Biochemist: The target is a MarR family transcriptional regulator from Thermoplasmatales.

Target sequence: MITTPKSYEVWKEFIKTWKIWYRASEKNLINLGISTVEYRILKNLYERGPLPMIELANINMVTQGWITGVVDKMEKNGYVKRDRSQNDRRVINISITEKGIEFFKHIAELHLNYIDMTLQDFTDYDMNEMIKLLQRVQENVNKLSE

Starting minibinder: MSEAARERLRRKLREIRRLFRAKREAEGDDDEELAETFERQARFLEANIEDAKSDQDGKNVDAALSSLHFFALN

Backbone model:
Amino acid sequence: MITTPKSYEVWKEFIKTWKIWYRASEKNLINLGISTVEYRILKNLYERGPLPMIELANINMVTQGWITGVVDKMEKNGYVKRDRSQNDRRVINISITEKGIEFFKHIAELHLNYIDMTLQDFTDYDMNEMIKLLQRVQENVNKLSE
Amino acid sequence: MSEAARERLRRKLREIRRLFRAKREAEGDDDEELAETFERQARFLEANIEDAKSDQDGKNVDAALSSLHFFALN
């Protein structure tokens, strides 16, 4: 049996951390009254403006039929609305409503506080060093993918 | 999307389920939250496989299956 390289240990710890954060994040959002998919829809509409249904499906890696059901629920709750595109009347855009913006901002603030809590015993120095190390990994991967 | 393409996605999901179960058994893993998260995602993808109509739907579902595969084995 060969020993595990240090680089592979780093890889495994990163993946374990990502899984833990993802599960915790998903539970936090559910407790706040929103699914991960719904949160991502509101975030993208808030940051990017109106988007067509097919774009929302692609962003979430789901079928258009599936995302339509989610959007129907969100529209019924008053968070989003359908509008025809001014450039192409065949295109239906989904836009965030004022109620949706208020809800998204509230949830986003609480969610950011949750992330802060998961790192509350880290110093700014620790967090900056972690960011630098993670960015170095990104740079190495990007160079290899060229 | 063809029925052959849909069946390919079904087989991929079945294999991912099999691999996840085998990994948990081999490692003696009894983390119930992990198992519940996996099954919720697997059922979600199963529904999307059956709902897929276009080739783009199929590509979206295939990408999601690759993500579940990664989750299951790492």

Structural biologist: Every structure and effect on binding here is computed from a predicted interface, not measured.

Biochemist: The first variant combines N48A, N60F and N74F. In the binder, Asn48 contacts target Thr63 and Trp66, Asn60 contacts Asn58, Met61 and Val62, and Asn74 contacts Ile15 and Lys19. Does this strengthen or weaken the complex?

Structural biologist: It is predicted to weaken it greatly, leaving no reliable pose. Lost asparagine hydrogen bonds may matter, but the mutations can't be separated.

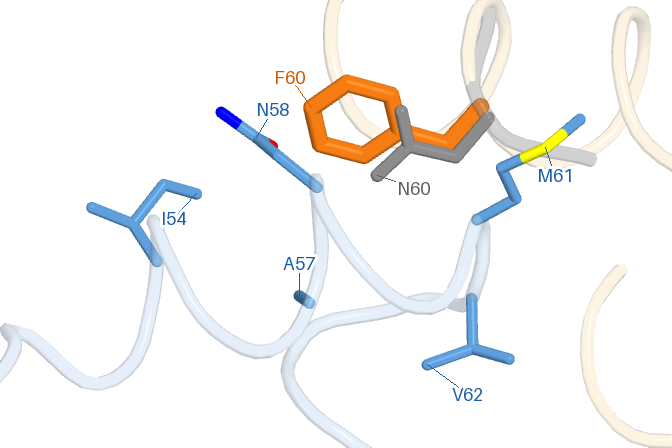
N60F near target Asn58, Met61 and Val62, with the old side chain gray, the new one orange and target residues blue. The close-ups each come from a single predicted structure, whose polar contacts are dashed; the text counts only contacts that most of the models share.

Biochemist: Take E33W, L34D and N60F. Glu33 forms a salt bridge with target Lys27, Leu34 grazes Arg23, and Asn60 hydrogen-bonds to Asn58 and the Val62 backbone. Does this variant enhance binding?

Structural biologist: No, predicted binding falls sharply, and the binder can't be placed with confidence. Sharing N60F with the previous variant makes that mutation a suspect.

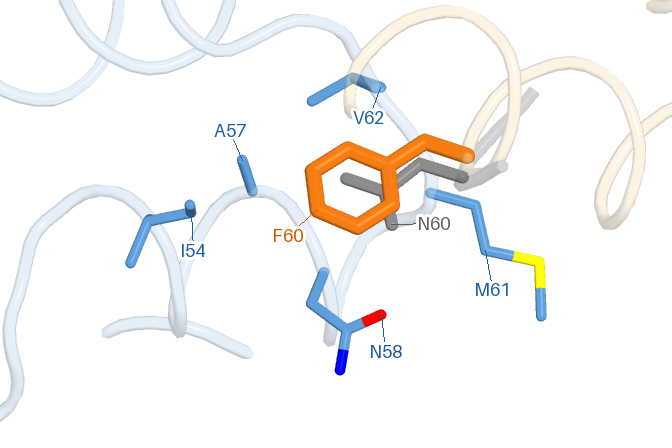
N60F beside target Ile54, Ala57, Asn58, Met61 and Val62.

Biochemist: Now E33D, A63K and F71Y. Glu33 pairs with target Lys27, Ala63 rests on Met61, and Phe71 lies against Trp18 and Lys19. Should this bind worse than the starting design?

Structural biologist: No, it should bind better, and it becomes the incumbent with all three mutations. Each new residue keeps its predecessor's partners, so the contacts neither explain the gain nor show which mutation earns it.

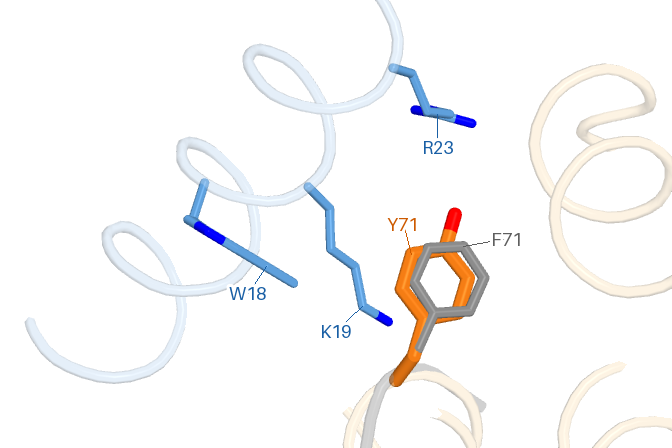
F71Y with target Trp18, Lys19 and Arg23.

Biochemist: Phe70, on the binder's third helix, packs against target Trp11 and Ile15. Would ordering F70I give me a better binder?

Structural biologist: No, a worse one is predicted. Ile70 moves to Trp18 and Lys19, while binder Tyr71 and Asn74 lose contacts with Lys19. A shorter, branched side chain probably can't cover the hydrophobic patch that the ring reaches.

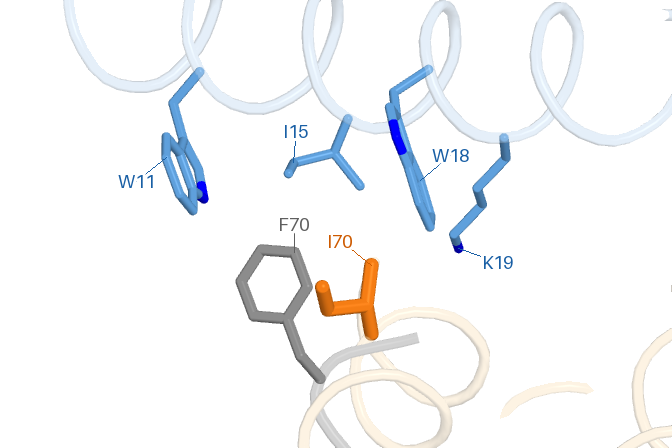
F70I among target Trp11, Ile15, Trp18 and Lys19.

Biochemist: Asp33, on the binder's second helix, bridges to target Lys27. True or false: D33N would outperform the incumbent.

Structural biologist: False, the prediction is roughly a tie, so Asp33 stays. Asn33 gives up the salt bridge and makes a backbone hydrogen bond with Arg23. Binder Glu36 also pairs with Arg23, which may compensate.

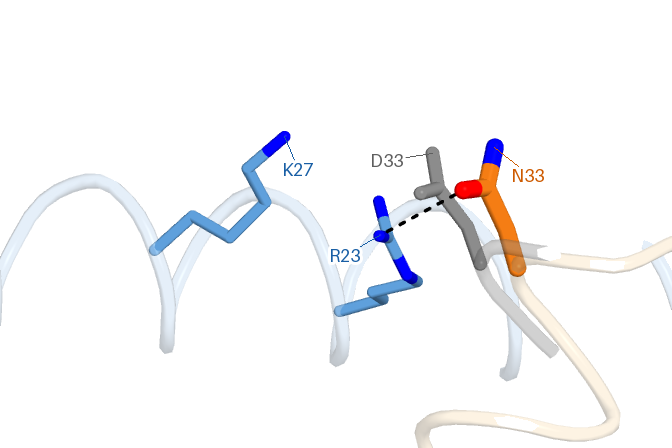
D33N near target Arg23 and Lys27.

Biochemist: Consider D33S, N60V and F70E. Asp33 pairs with target Lys27, Asn60 contacts Asn58, Met61 and Val62, and Phe70 covers Trp11 and Ile15. Stronger complex or weaker?

Structural biologist: Much weaker in the prediction, with no dependable pose. Valine has no hydrogen-bonding side chain, and glutamate brings charge to a greasy patch; either could contribute.

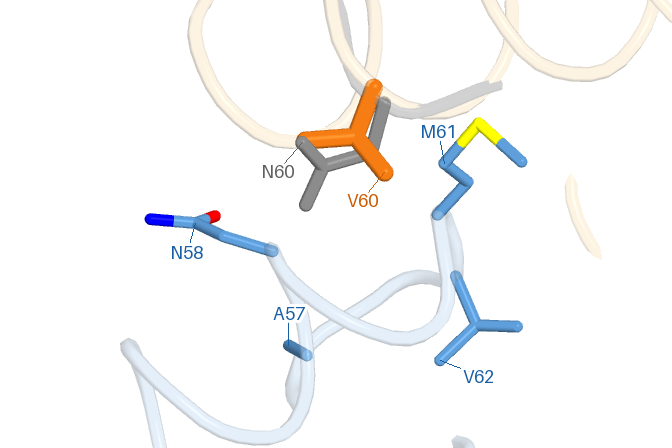
N60V superimposed on the incumbent's pose, with target Ala57, Asn58, Met61 and Val62.

Biochemist: Phe44, on the second helix, sits against target Val62 and Trp66. Does F44M enhance binding?

Structural biologist: Yes, it is predicted to, and it joins the incumbent. Met44 keeps only Trp66, but binder Asn48 now packs against Val62 and gains a hydrogen bond to Thr63. Slimmer, flexible methionine may let that neighbor settle in.

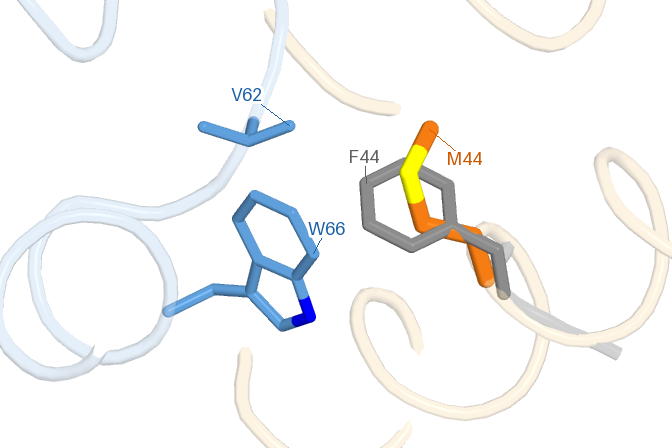
F44M beside target Val62 and Trp66.

Biochemist: Asn48 nestles among target Val62, Thr63 and Trp66, hydrogen-bonding to Thr63's side chain and backbone. Should N48A alone bind worse than the incumbent?

Structural biologist: Yes, it should be far worse, and no trustworthy pose emerges. Alanine removes the amide and much of the packing, suggesting that Asn48 anchors the binder to this target loop.

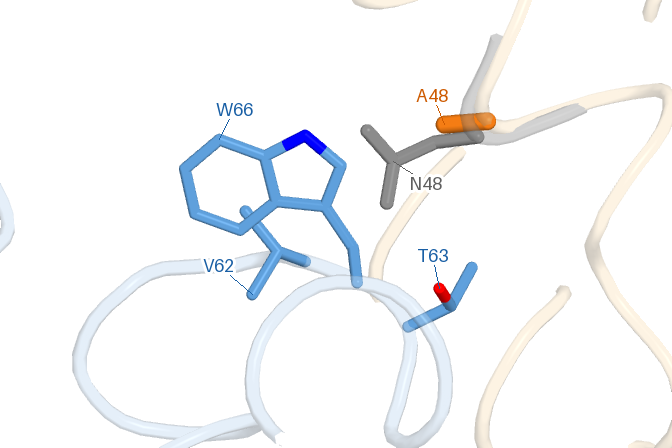
N48A facing target Val62, Thr63 and Trp66.

Biochemist: Next are R40Y, Q56S and N60S. Arg40 pairs with target Glu26, Gln56 and Asn60 both hydrogen-bond to Asn58, and Asn60 also contacts Met61 and Val62. Would ordering this get me a better binder?

Structural biologist: No, the prediction is far worse. Tyr40 only brushes Glu26, and Ser56 scarcely reaches Ile54 and Asn58, though Ser60 keeps the asparagine's contacts. The lost polar interactions may add up, despite new contacts elsewhere.

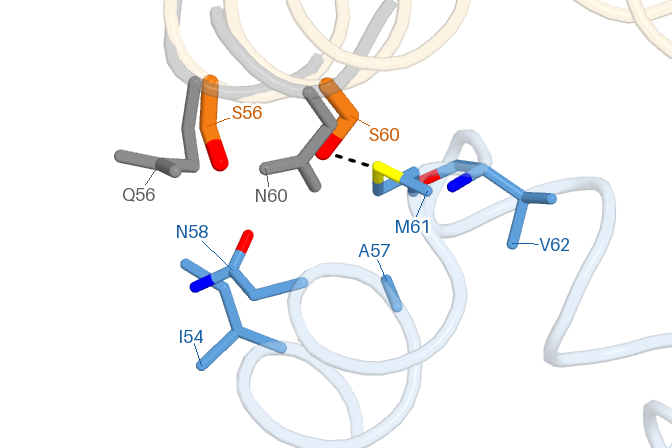
N60S and Q56S near target Ile54, Ala57, Asn58, Met61 and Val62.

Biochemist: Asp57, on the third helix, leans on target Thr63 and hydrogen-bonds to the Gln64 backbone. True or false: D57S would beat the incumbent.

Structural biologist: False, it is expected to fall far behind, with its placement uncertain. A carboxylate is a good acceptor for a backbone NH, and short, neutral serine is probably a poor substitute.

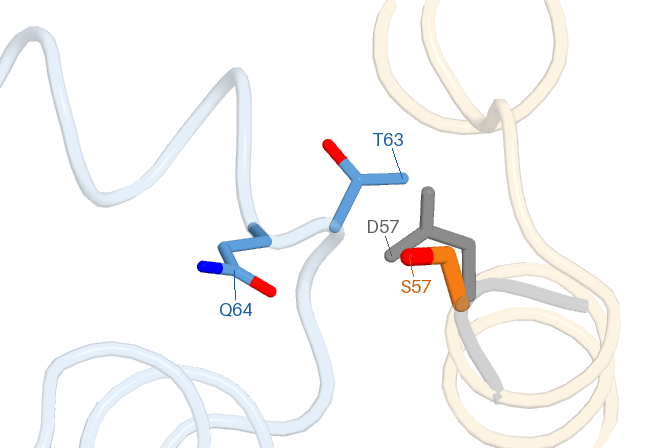
D57S overlaid on the incumbent's pose, with target Thr63 and Gln64.

Biochemist: What about R40F, K63E and F70H? Arg40 bridges to target Glu26, Lys63 lies on Met61, and Phe70 meets Trp11 and Ile15. Do they strengthen or weaken the complex?

Structural biologist: They weaken it severely in the prediction, and no convincing pose remains. Removing a salt bridge, reversing a charge and making a ring more polar all at once leaves the cause unresolved.

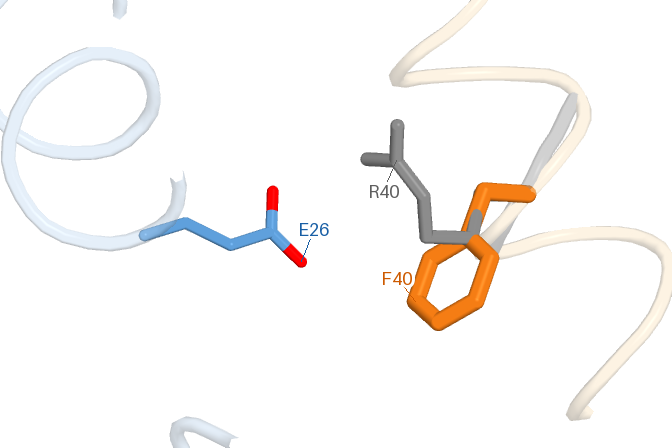
R40F laid over the incumbent's pose, with target Glu26.

Biochemist: Take Q56G, D57T and Y71D. Gln56 contacts target Asn58, Asp57 contacts Thr63 and Gln64, and Tyr71 packs against Trp18 and Lys19. Is binding enhanced?

Structural biologist: No, computed binding is greatly reduced, without a credible pose. Losing Asp57 may suffice, as D57S suggests, but glycine can also loosen a helix, and aspartate lacks tyrosine's packing surface.

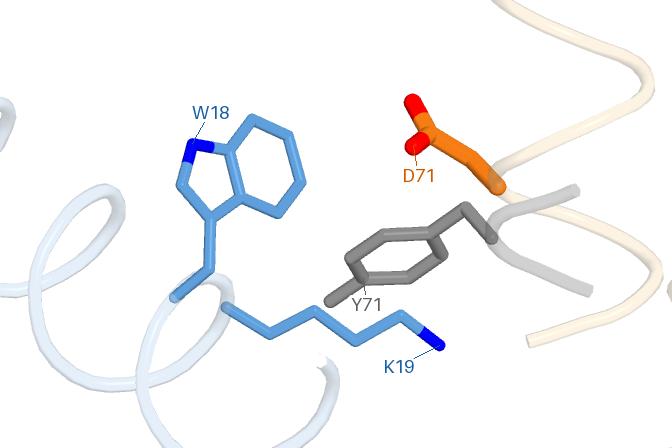
Y71D beside target Trp18 and Lys19.

Biochemist: Binder Asn60 hydrogen-bonds to target Asn58 and the Val62 backbone while touching Met61. Should N60F by itself bind worse than the incumbent?

Structural biologist: Yes, far worse is expected, and the pose becomes unreliable. The ring probably crowds the loop while removing hydrogen bonds. This mutation could therefore account for the earlier losses that include it.

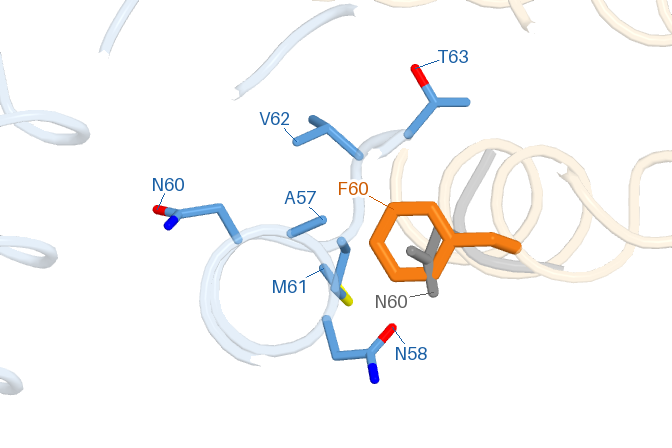
Binder mutation N60F with the target's Ala57, Asn58, Asn60, Met61, Val62 and Thr63.

Biochemist: Now R40W, N60T and Y71A. Arg40 pairs with target Glu26, Asn60 contacts Asn58, Met61 and Val62, and Tyr71 covers Trp18 and Lys19. Would I be ordering a better binder?

Structural biologist: No, a much worse one by prediction, with no clear placement. Branched threonine may fit the loop badly, and alanine gives up aromatic packing, but neither effect is isolated.

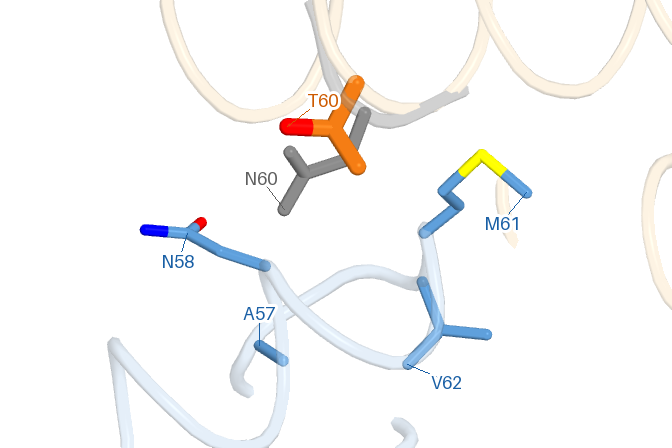
N60T superimposed on the incumbent's pose, with target Ala57, Asn58, Met61 and Val62.

Biochemist: Leu34, on the second helix, only skims target Lys19 and Arg23. True or false: L34D alone would outperform the incumbent.

Structural biologist: True, it is predicted to, and it becomes the new incumbent. Asp34 forms salt bridges with Lys19 and Arg23, and binder Thr37 now packs against Arg23. An acid seems to suit this basic patch better than leucine, a benefit hidden when it accompanies E33W and N60F.

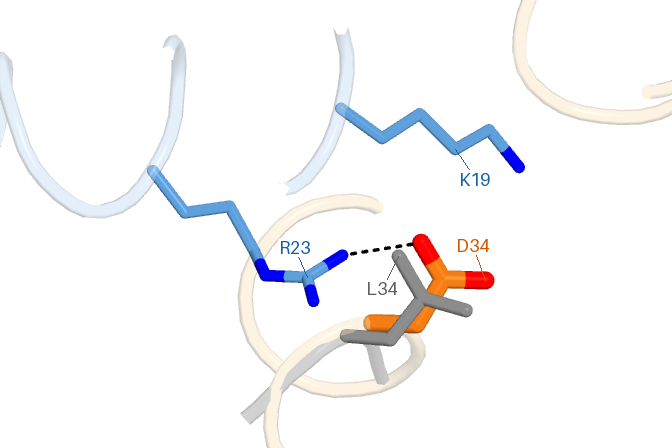
L34D between target Lys19 and Arg23.

Biochemist: Asp31, in a binder loop, also pairs with target Arg23. Does D31E strengthen or weaken the complex?

Structural biologist: Neither, according to the prediction, so Asp31 stays. Glu31 keeps the salt bridge, and the loop probably absorbs the extra length.

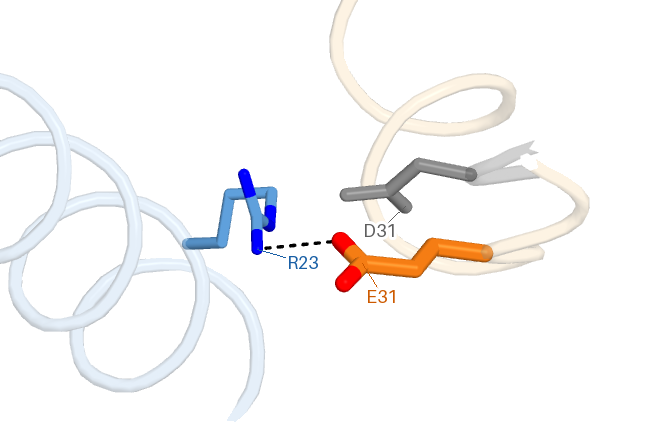
D31E next to target Arg23.

Biochemist: Consider D51N, D57E and Y71W. Asp51 hydrogen-bonds to target Thr63, Asp57 contacts Thr63 and Gln64, and Tyr71 lies against Trp18 and Lys19. Does this variant enhance binding?

Structural biologist: No, predicted binding drops steeply. Glu57 keeps its partners and Trp71 extends to Tyr22 and Arg23, but Asn51 merely packs against Thr63. Binder Gln41 and Gln56 also lose their hydrogen bonds to Tyr22 and Asn58. Larger side chains may disturb the fit, though no single mutation can be blamed.

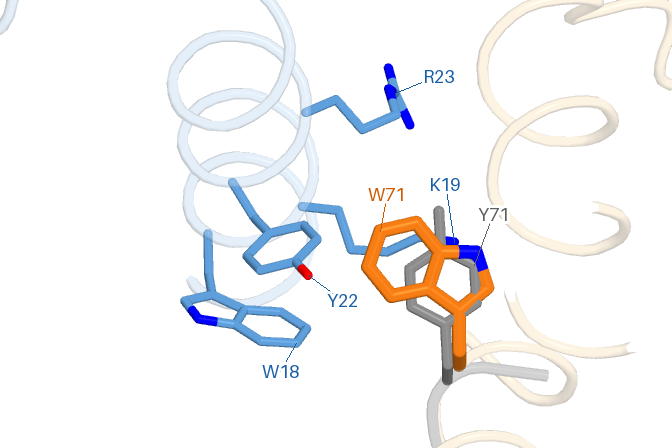
Y71W among target Trp18, Lys19, Tyr22 and Arg23.

Biochemist: Gln41, on the second helix, hydrogen-bonds to target Tyr22. Should Q41I bind worse than the incumbent?

Structural biologist: No, it should bind about the same, and Gln41 is retained. Ile41 hardly reaches Tyr22, while binder Asn74 regains a backbone hydrogen bond with Lys19. The bond to Tyr22 appears dispensable.

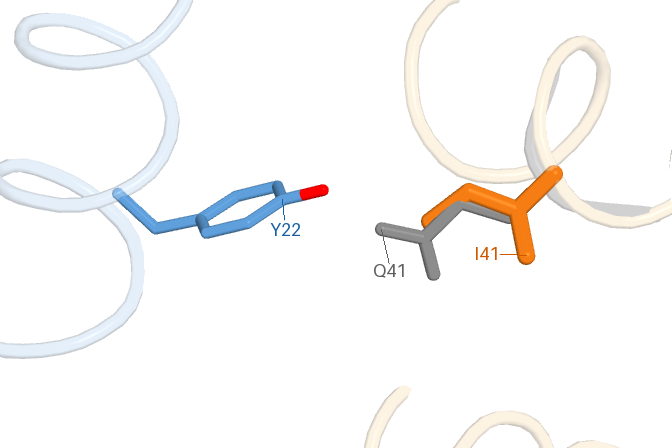
Q41I beside target Tyr22.

Biochemist: Arg40, on the same helix, bridges to target Glu26. Would ordering R40M give me a better binder?

Structural biologist: No, an equivalent one is predicted, so the incumbent stands. Met40 makes no lasting target contact, implying that the salt bridge adds little. The earlier losses with aromatics here probably reflect their bulk or the accompanying mutations.

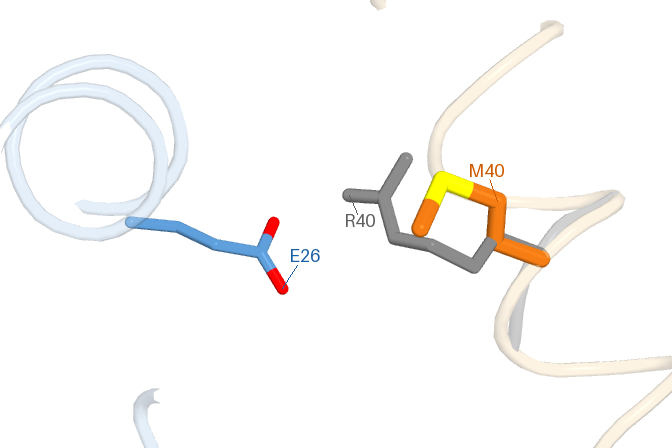
R40M near target Glu26.

Biochemist: Which design comes out best overall?

Structural biologist: The one carrying E33D, L34D, F44M, A63K and F71Y. It has a confidently modelled interface and is predicted to bind far better than the start.

Final sequence: MSEAARERLRRKLREIRRLFRAKREAEGDDDEDDAETFERQARMLEANIEDAKSDQDGKNVDKALSSLHFYALN

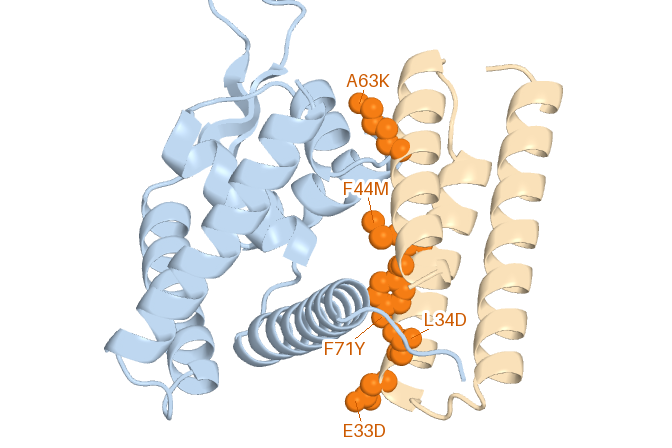
The whole final complex, with the target pale blue, the binder pale orange and side chains that differ from the start as orange spheres.

Biochemist: What does this target want from a binder?

Structural biologist: The predictions favor compact hydrogen-bonding side chains around the target's Met61 to Thr63 loop and its flanks. Binder Asn48, Asp57 and Asn60 carry that region, and flexible methionine at 44, against Trp66, does better than phenylalanine. Asp51, Gln56 and Lys63 contact the same region, but their individual worth is untested.

Along the target helix bearing Trp11, Ile15 and Trp18, they favor phenylalanine at binder position 70, and Tyr71 belongs to an improved combination. The basic patch of Lys19, Arg23 and Lys27 suits acids, most clearly Asp34. Binder positions 31, 33, 40 and 41 each tolerate the single substitution tried.

The predictions argue against trimming Asn48 or Asp57, putting a bulky ring at 60, or replacing Phe70 with a smaller branched residue.